Client: A lone phenylalanine stands among the methionines, leucines and valines of the site on my target, a recombinase family protein from Alphaproteobacteria.

Target sequence: MIIGVARTSTLEQVAGLEAQVRQLEEYGCERVYQEQVSSVGERVKLEEALGSLRADDKLVVTKLDRLARSVQHLGQIIDRVNSAGASLVILDMGGTAVDTSNATGKLILNVMSSVSQFEREMMLERQT

Starting binder, a three-helix miniprotein: QNELLAGFSPKARKAIIKALRKIADLLPELPAVDPGDEDEEERINQEVFEALAELAKIIIKNQ

Consultant: All structures and binding effects here are computed predictions, not laboratory measurements. Each round makes swaps in the binder and compares the result with the reference, the best design so far.

Client: Take Ile23Thr/Leu52Val first. Ile23, in helix 2, touches target Val115, and Leu52, in helix 3, touches target Met112.

Consultant: Predicted affinity decreases sharply, and no reliable pose emerges. Both side chains shrink and one turns polar, probably leaving this hydrophobic patch poorly covered.

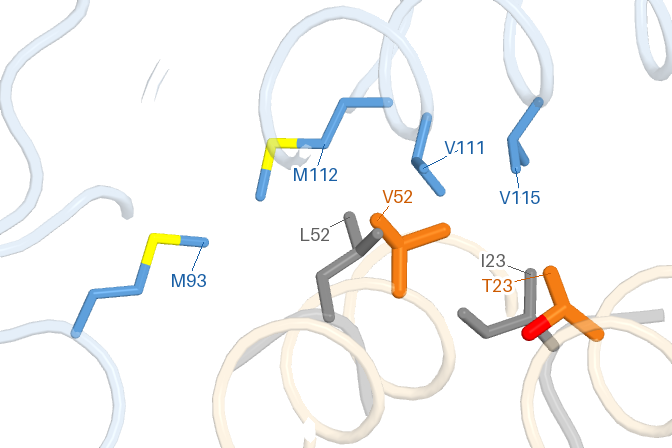
Ile23Thr and Leu52Val near target Met112 and Val115, with old side chains gray, new ones orange and target residues blue. Each close-up shows one of several predicted models, with close polar atoms joined by dashes; a bond that most other predictions lack is treated as absent in the text.

Client: What about Glu42Tyr/Leu52Val/Lys57Tyr? Besides Leu52 on target Met112, Glu42 and Lys57 graze target Ser39 and Gly94, respectively.

Consultant: That is a much poorer predicted binder, with no dependable placement. Leu52Val recurs, making it a suspect, but the tyrosines could also contribute.

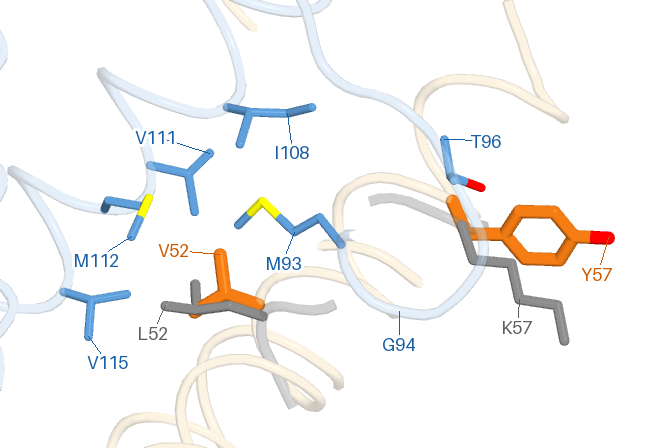
Leu52Val and Lys57Tyr with target Met93, Gly94 and Met112.

Client: And Leu4Trp/Gln46Met/Ile60Val? Leu4, in helix 1, meets target Leu107. In helix 3, Gln46 has no steady partner, while Ile60 meets target Thr96 and Ile108.

Consultant: Predicted affinity increases, so this becomes the reference. Trp4 keeps target Leu107, Met46 reaches target Asp65, and Val60 keeps target Thr96 but loses Ile108. Binder Leu55 also gains target Val111. Broader nonpolar coverage may help, though no single swap can take the credit.

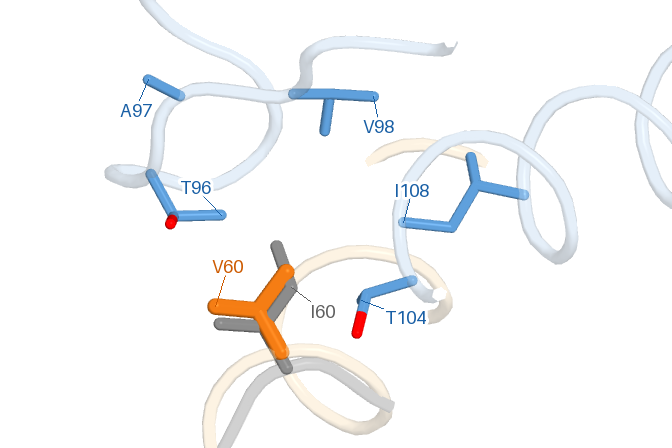
Ile60Val with target Thr96, Val98 and Ile108.

Client: Leu55Asn/Gln63Met alters that contact with target Val111, plus the binder's last residue, which hydrogen-bonds to target Thr104.

Consultant: It ranks far lower, and the pose is uncertain. The polarities seem mismatched: an amide faces a valine, while methionine is a poor hydrogen-bond partner for threonine.

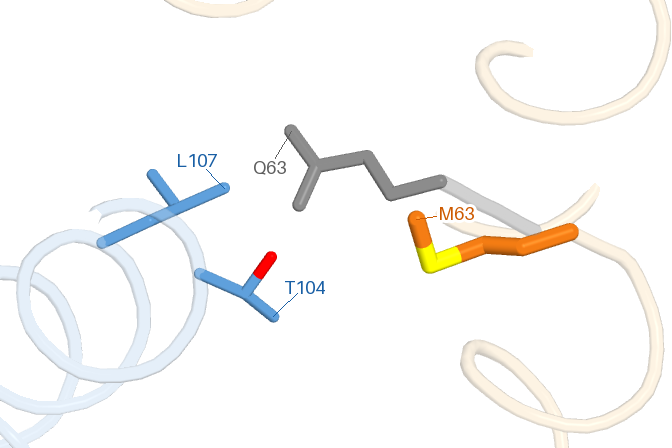
Gln63Met near target Thr104 and Leu107, overlaid on the earlier design's pose.

Client: How does Phe49Lys/Lys57Tyr fare? Phe49, in helix 3, nestles among target Leu64, Asp65, Ala68, Ser70, Val71 and Leu74. Lys57 rests against target Gly94.

Consultant: The pair is predicted to be strongly deleterious, leaving no trustworthy complex. Lysine probably cannot replace a ring in that largely nonpolar pocket, although Lys57Tyr may share the blame.

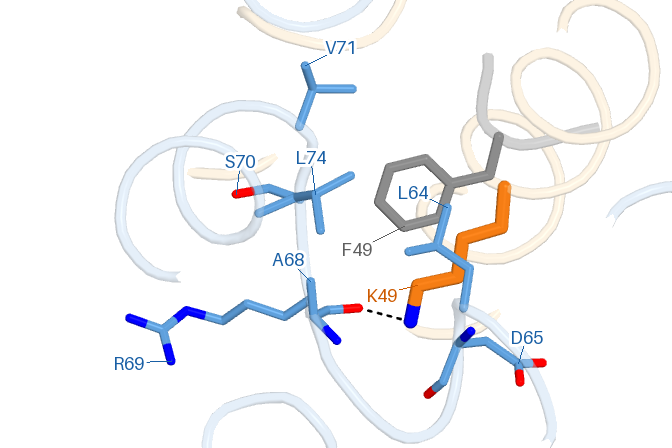
Phe49Lys among target Leu64, Ala68, Val71 and Leu74.

Client: Consider Leu27Ala/Pro35Lys/Glu42Asp. Leu27, in helix 2, lies against target Val115, Phe118, Glu119 and Met122. Loop residue Pro35 has no stable contact, and Glu42 brushes target Ser39.

Consultant: This is expected to hurt badly, and the binder finds no convincing position. Alanine likely leaves a gap where leucine spans the target helix, though the other swaps may matter too.

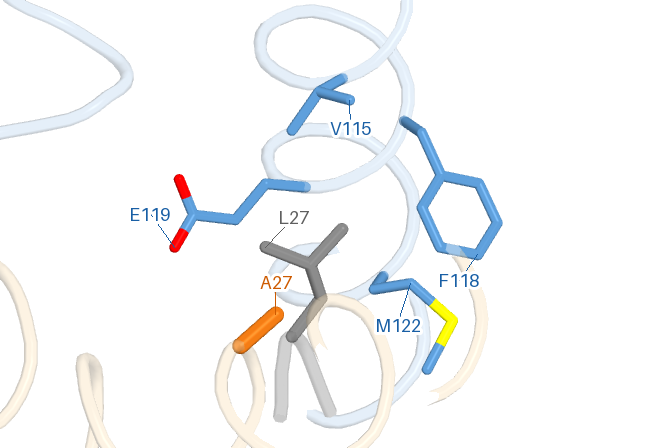
Leu27Ala facing target Val115, Phe118, Glu119 and Met122.

Client: Leu27Asn/Leu52Met changes that same leucine and the one touching target Met112.

Consultant: Predicted affinity decreases greatly. Asn27 trades its packing for a hydrogen bond to target Glu119, and Met52 touches target Val71 and Met112. The pose shifts: binder Pro28 and Pro31 lose their contacts, while binder Leu20 reaches target Phe118 and binder Glu42 forms a salt bridge with target Arg7. These gains apparently cannot replace the original fit.

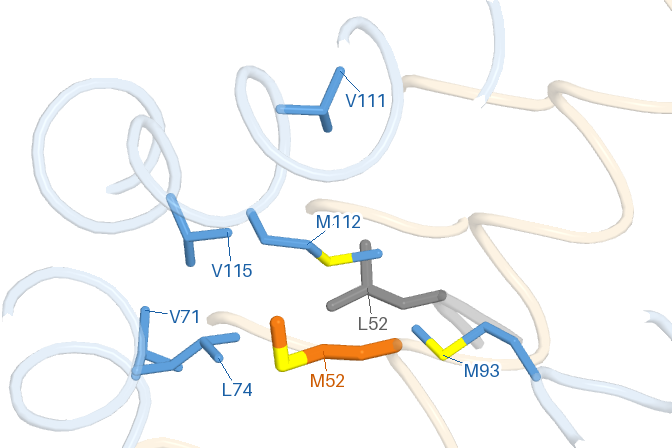
Leu52Met with target Val71, Met112 and Val115.

Client: What of Leu27Tyr/Phe49Asn, at the contact around target Phe118 and the pocket by target Leu64?

Consultant: It is a far poorer predicted binder, without a credible pose. Tyrosine may be too bulky, and asparagine, like lysine, may be too polar for the pocket.

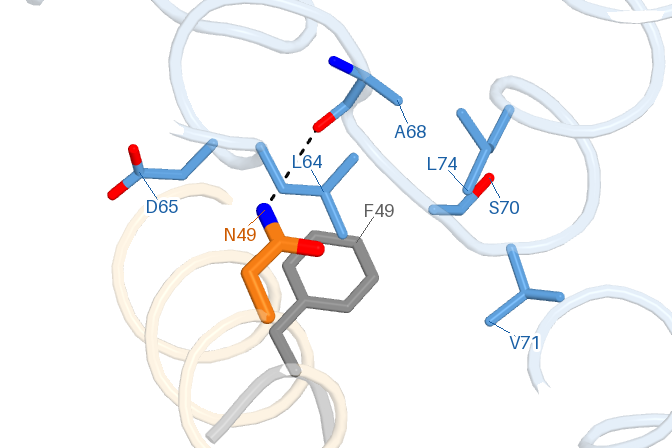
Phe49Asn among target Leu64, Ala68, Val71 and Leu74.

Client: Glu41Leu/Val48Ile sits in helix 3. Glu41 has no lasting contact, and Val48 touches target Val71.

Consultant: This ranks higher and becomes the reference. Ile48 still touches target Val71, and Leu41 has no steady partner yet. The extra carbon at 48 may tighten the fit, but the unchanged contacts don't establish a cause.

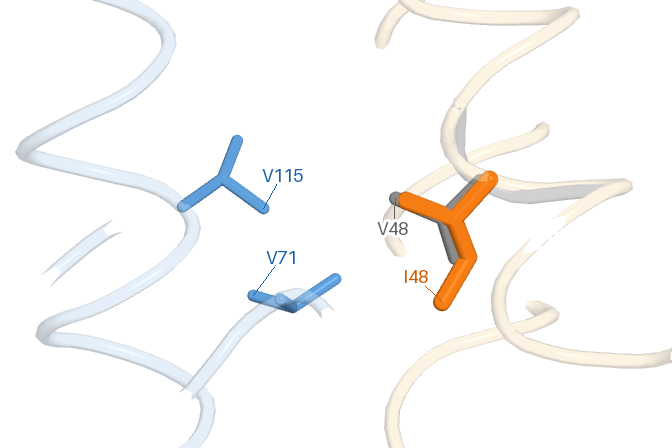
Val48Ile with target Val71 and Val115.

Client: And Gln1Ser/Asn45Asp? Gln1 is free of the target. Asn45, in helix 3, touches target Ser70 and hydrogen-bonds to the backbone of target Val71.

Consultant: The pair is predicted to be beneficial, and both carry forward. Ser1 stays free. Asp45 keeps the bond and adds contacts with target Val71 and Glu119, despite the latter's like charge. Helix 2 resettles: Leu30 gains target Met122 and Met123, Pro31 moves from target Met123 to Met122, Leu27 loses target Val115, and Pro28 loses target Met122. Aspartate may accept the backbone hydrogen bond more strongly, offsetting the repulsion.

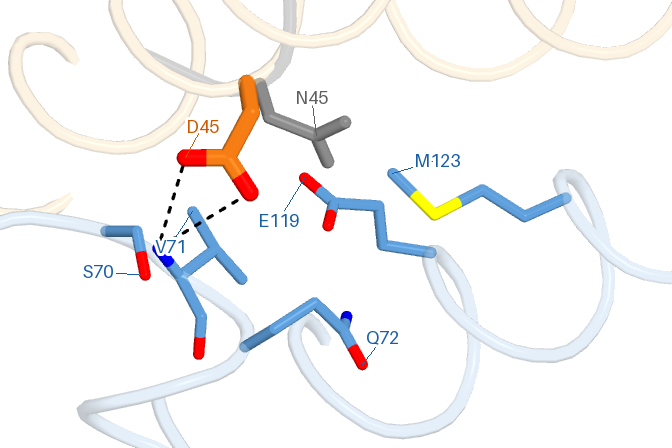
Asn45Asp with target Ser70, Val71 and Glu119, the two binders superposed.

Client: Try Ile23Phe/Leu52Tyr. Ile23 touches target Val115, and Leu52 now contacts target Val71, Met112 and Val115.

Consultant: It ranks much lower, with no well-defined pose. Rings may overcrowd this patch. Since smaller residues also fare poorly, a close size match seems important, though neither position changes alone.

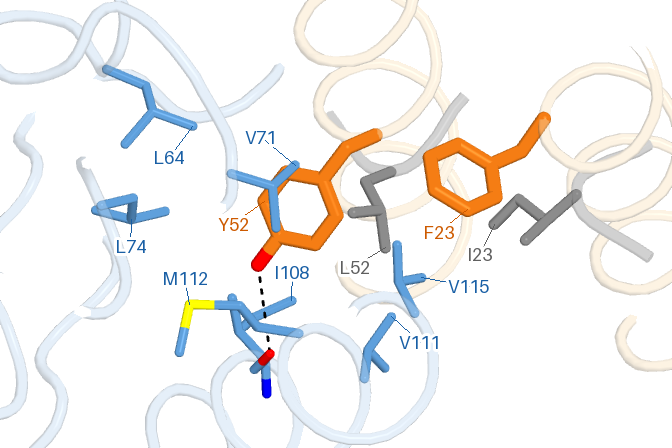
Ile23Phe and Leu52Tyr near target Val71, Met112 and Val115.

Client: What about Pro31Val/Gly36Ser/Lys57Arg? Pro31, in helix 2, meets target Met122 and Glu125, loop residue Gly36 skims target Arg126, and Lys57 meets target Met93 and Gly94.

Consultant: Predicted affinity decreases steeply. Val31 keeps only target Met122, Ser36 has no steady contact, and Arg57 keeps lysine's partners. Binder Leu27 and Leu30 lose target Met122, although Leu30's backbone and binder Pro35 engage target Arg126. Replacing proline and glycine may reshape the backbone and loosen helix 2.

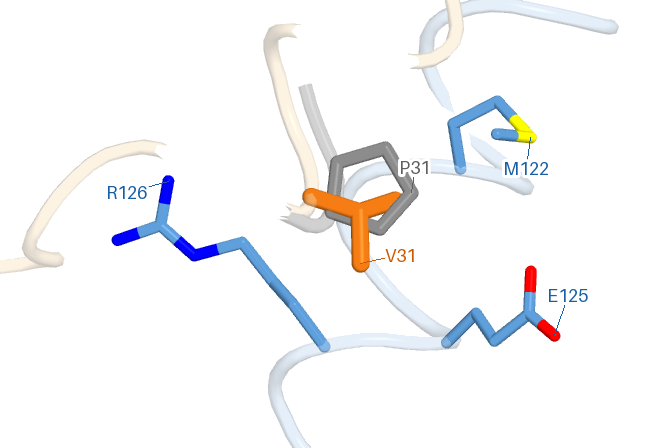
Pro31Val with target Met122, Glu125 and Arg126.

Client: Val33Phe/Leu41Phe changes a loop residue and a helix 3 residue, both now against target Arg126.

Consultant: That is a poorer predicted binder. Both rings settle on target Met123, while binder Leu30 loses that methionine and, along with Leu27, target Met122. The rings appear to displace existing packing.

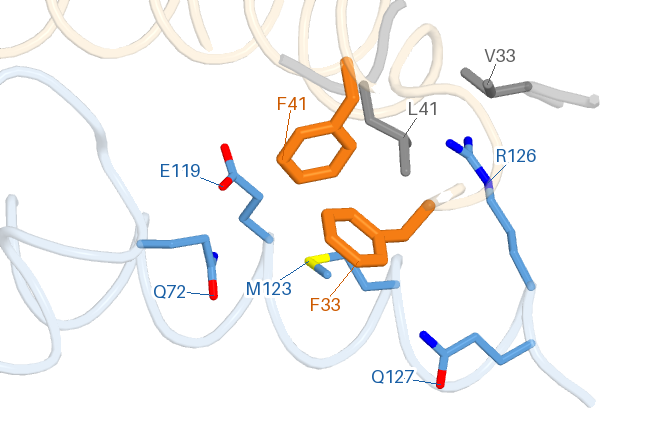
Val33Phe and Leu41Phe near target Met123 and Arg126.

Client: How about Leu5Val/Ala24Glu, in helices 1 and 2? Neither original residue steadily touches the target.

Consultant: These are expected to help, and they enter the reference. Neither new residue makes steady contact, but binder Trp4 gains target Val111. The effect may be indirect, through the seating of helix 1.

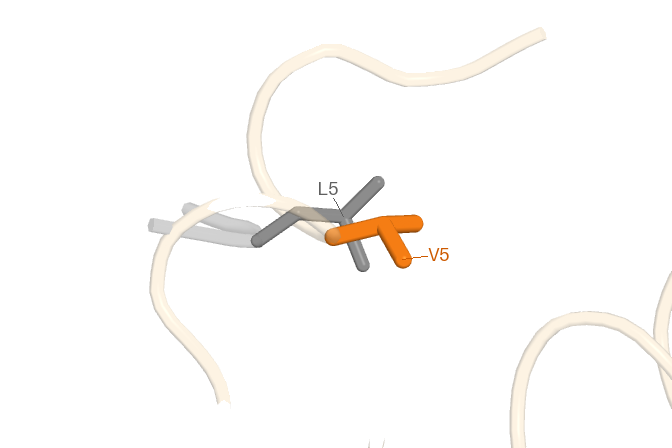
Leu5Val, with no target residue near enough to draw.

Client: Then Ala12Gly/Val33Thr? Ala12, in helix 2, has no regular partner, and Val33 only grazes target Arg126.

Consultant: The design ranks lower. Gly12 stays free and Thr33 still grazes the arginine. Binder Leu41 gains target Met123, while Pro31 loses target Glu125. Glycine may weaken the helix, but the contacts explain little.

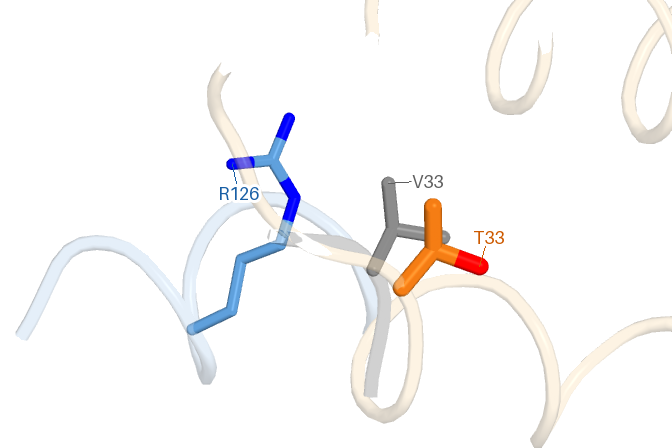
Val33Thr beside target Arg126.

Client: Pro31Gly/Val33Thr pairs that swap by target Arg126 with one at the proline touching target Met122 and Glu125.

Consultant: It is predicted to be deleterious. Gly31 merely brushes target Met122 and Arg126, and Thr33 remains marginal. Binder Leu41 gains target Met123, but Leu30 loses target Met122, as it does with Val31. Proline may hold this stretch in shape, though Val33Thr could also contribute.

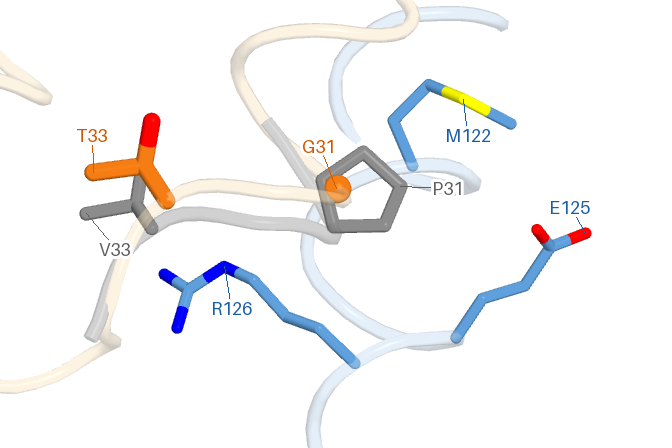
Pro31Gly and Val33Thr with target Met122, Glu125 and Arg126.

Client: And Trp4Tyr/Asp45Val? Trp4 covers target Leu107 and Val111. Asp45 touches target Ser70 and Glu119 and bonds to target Val71's backbone.

Consultant: They are expected to hurt severely, and no pose is reliable. Valine removes the charge repulsion but cannot make that side-chain hydrogen bond, and tyrosine offers less nonpolar surface. Either loss could be responsible.

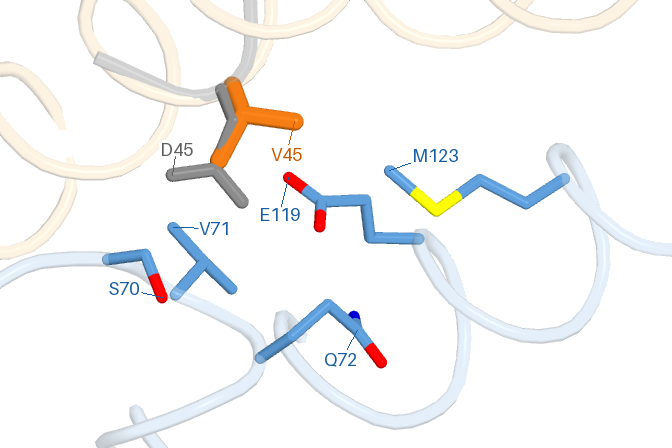
Asp45Val near target Ser70, Val71 and Glu119, overlaid on the earlier design's pose.

Client: What about Leu30Ile/Glu38Lys? Leu30 contacts target Glu119, Met122 and Met123, while Glu38, in helix 3, skims target Arg126.

Consultant: The pair is predicted to be about neutral, so the reference stays. Ile30 keeps the same partners, Lys38 has none, and binder Pro31 loses target Glu125. Either aliphatic isomer seems to fit at 30.

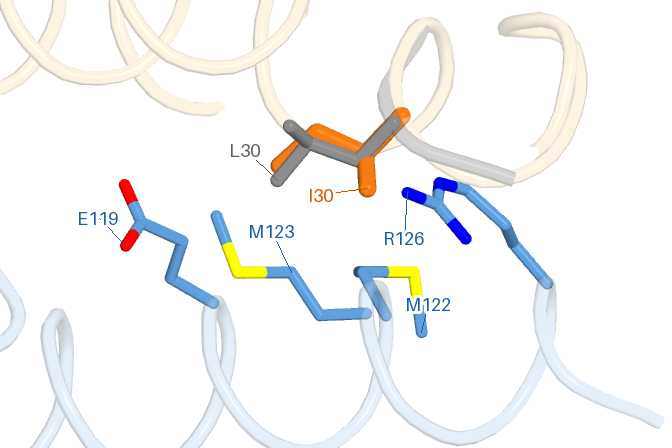
Leu30Ile with target Glu119, Met122 and Met123.

Client: Which design comes out best overall?

Consultant: The reference carrying Gln1Ser/Leu4Trp/Leu5Val/Ala24Glu/Glu41Leu/Asn45Asp/Gln46Met/Val48Ile/Ile60Val. It is a far better predicted binder than the start, with a confidently modelled interface.

Its sequence: SNEWVAGFSPKARKAIIKALRKIEDLLPELPAVDPGDEDELERIDMEIFEALAELAKIIVKNQ

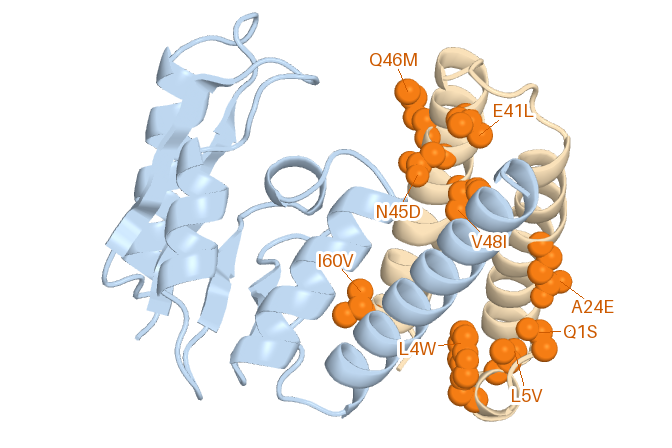
The final complex, with the target pale blue, the binder pale orange and side chains that differ from the start as orange spheres.

Client: So what does this target want?

Consultant: The predictions favor closely fitted nonpolar side chains, although swaps always come in groups, so individual preferences are inferred. On the binder, keep aromatic Phe49 in the pocket of target Leu64, Val71 and Leu74. Use medium aliphatic residues elsewhere in the core: Ile23 and Leu52 by target Val115, Leu27 by target Phe118, Ile48 by target Val71, and leucine or isoleucine at 30 by target Met122 and Met123.

They also favor binder Trp4 over target Leu107 and Val111, Pro31 against target Met122, and a hydrogen-bond acceptor at 45, such as aspartate, for target Val71's backbone. Binder Ala56, Ile59 and Val60 cover the patch around target Met93 and Ile108.

They argue against polar residues at binder positions 27, 49 and 55, shrinking or adding rings at 23, 27 and 52, and crowding 33 and 41 with aromatics.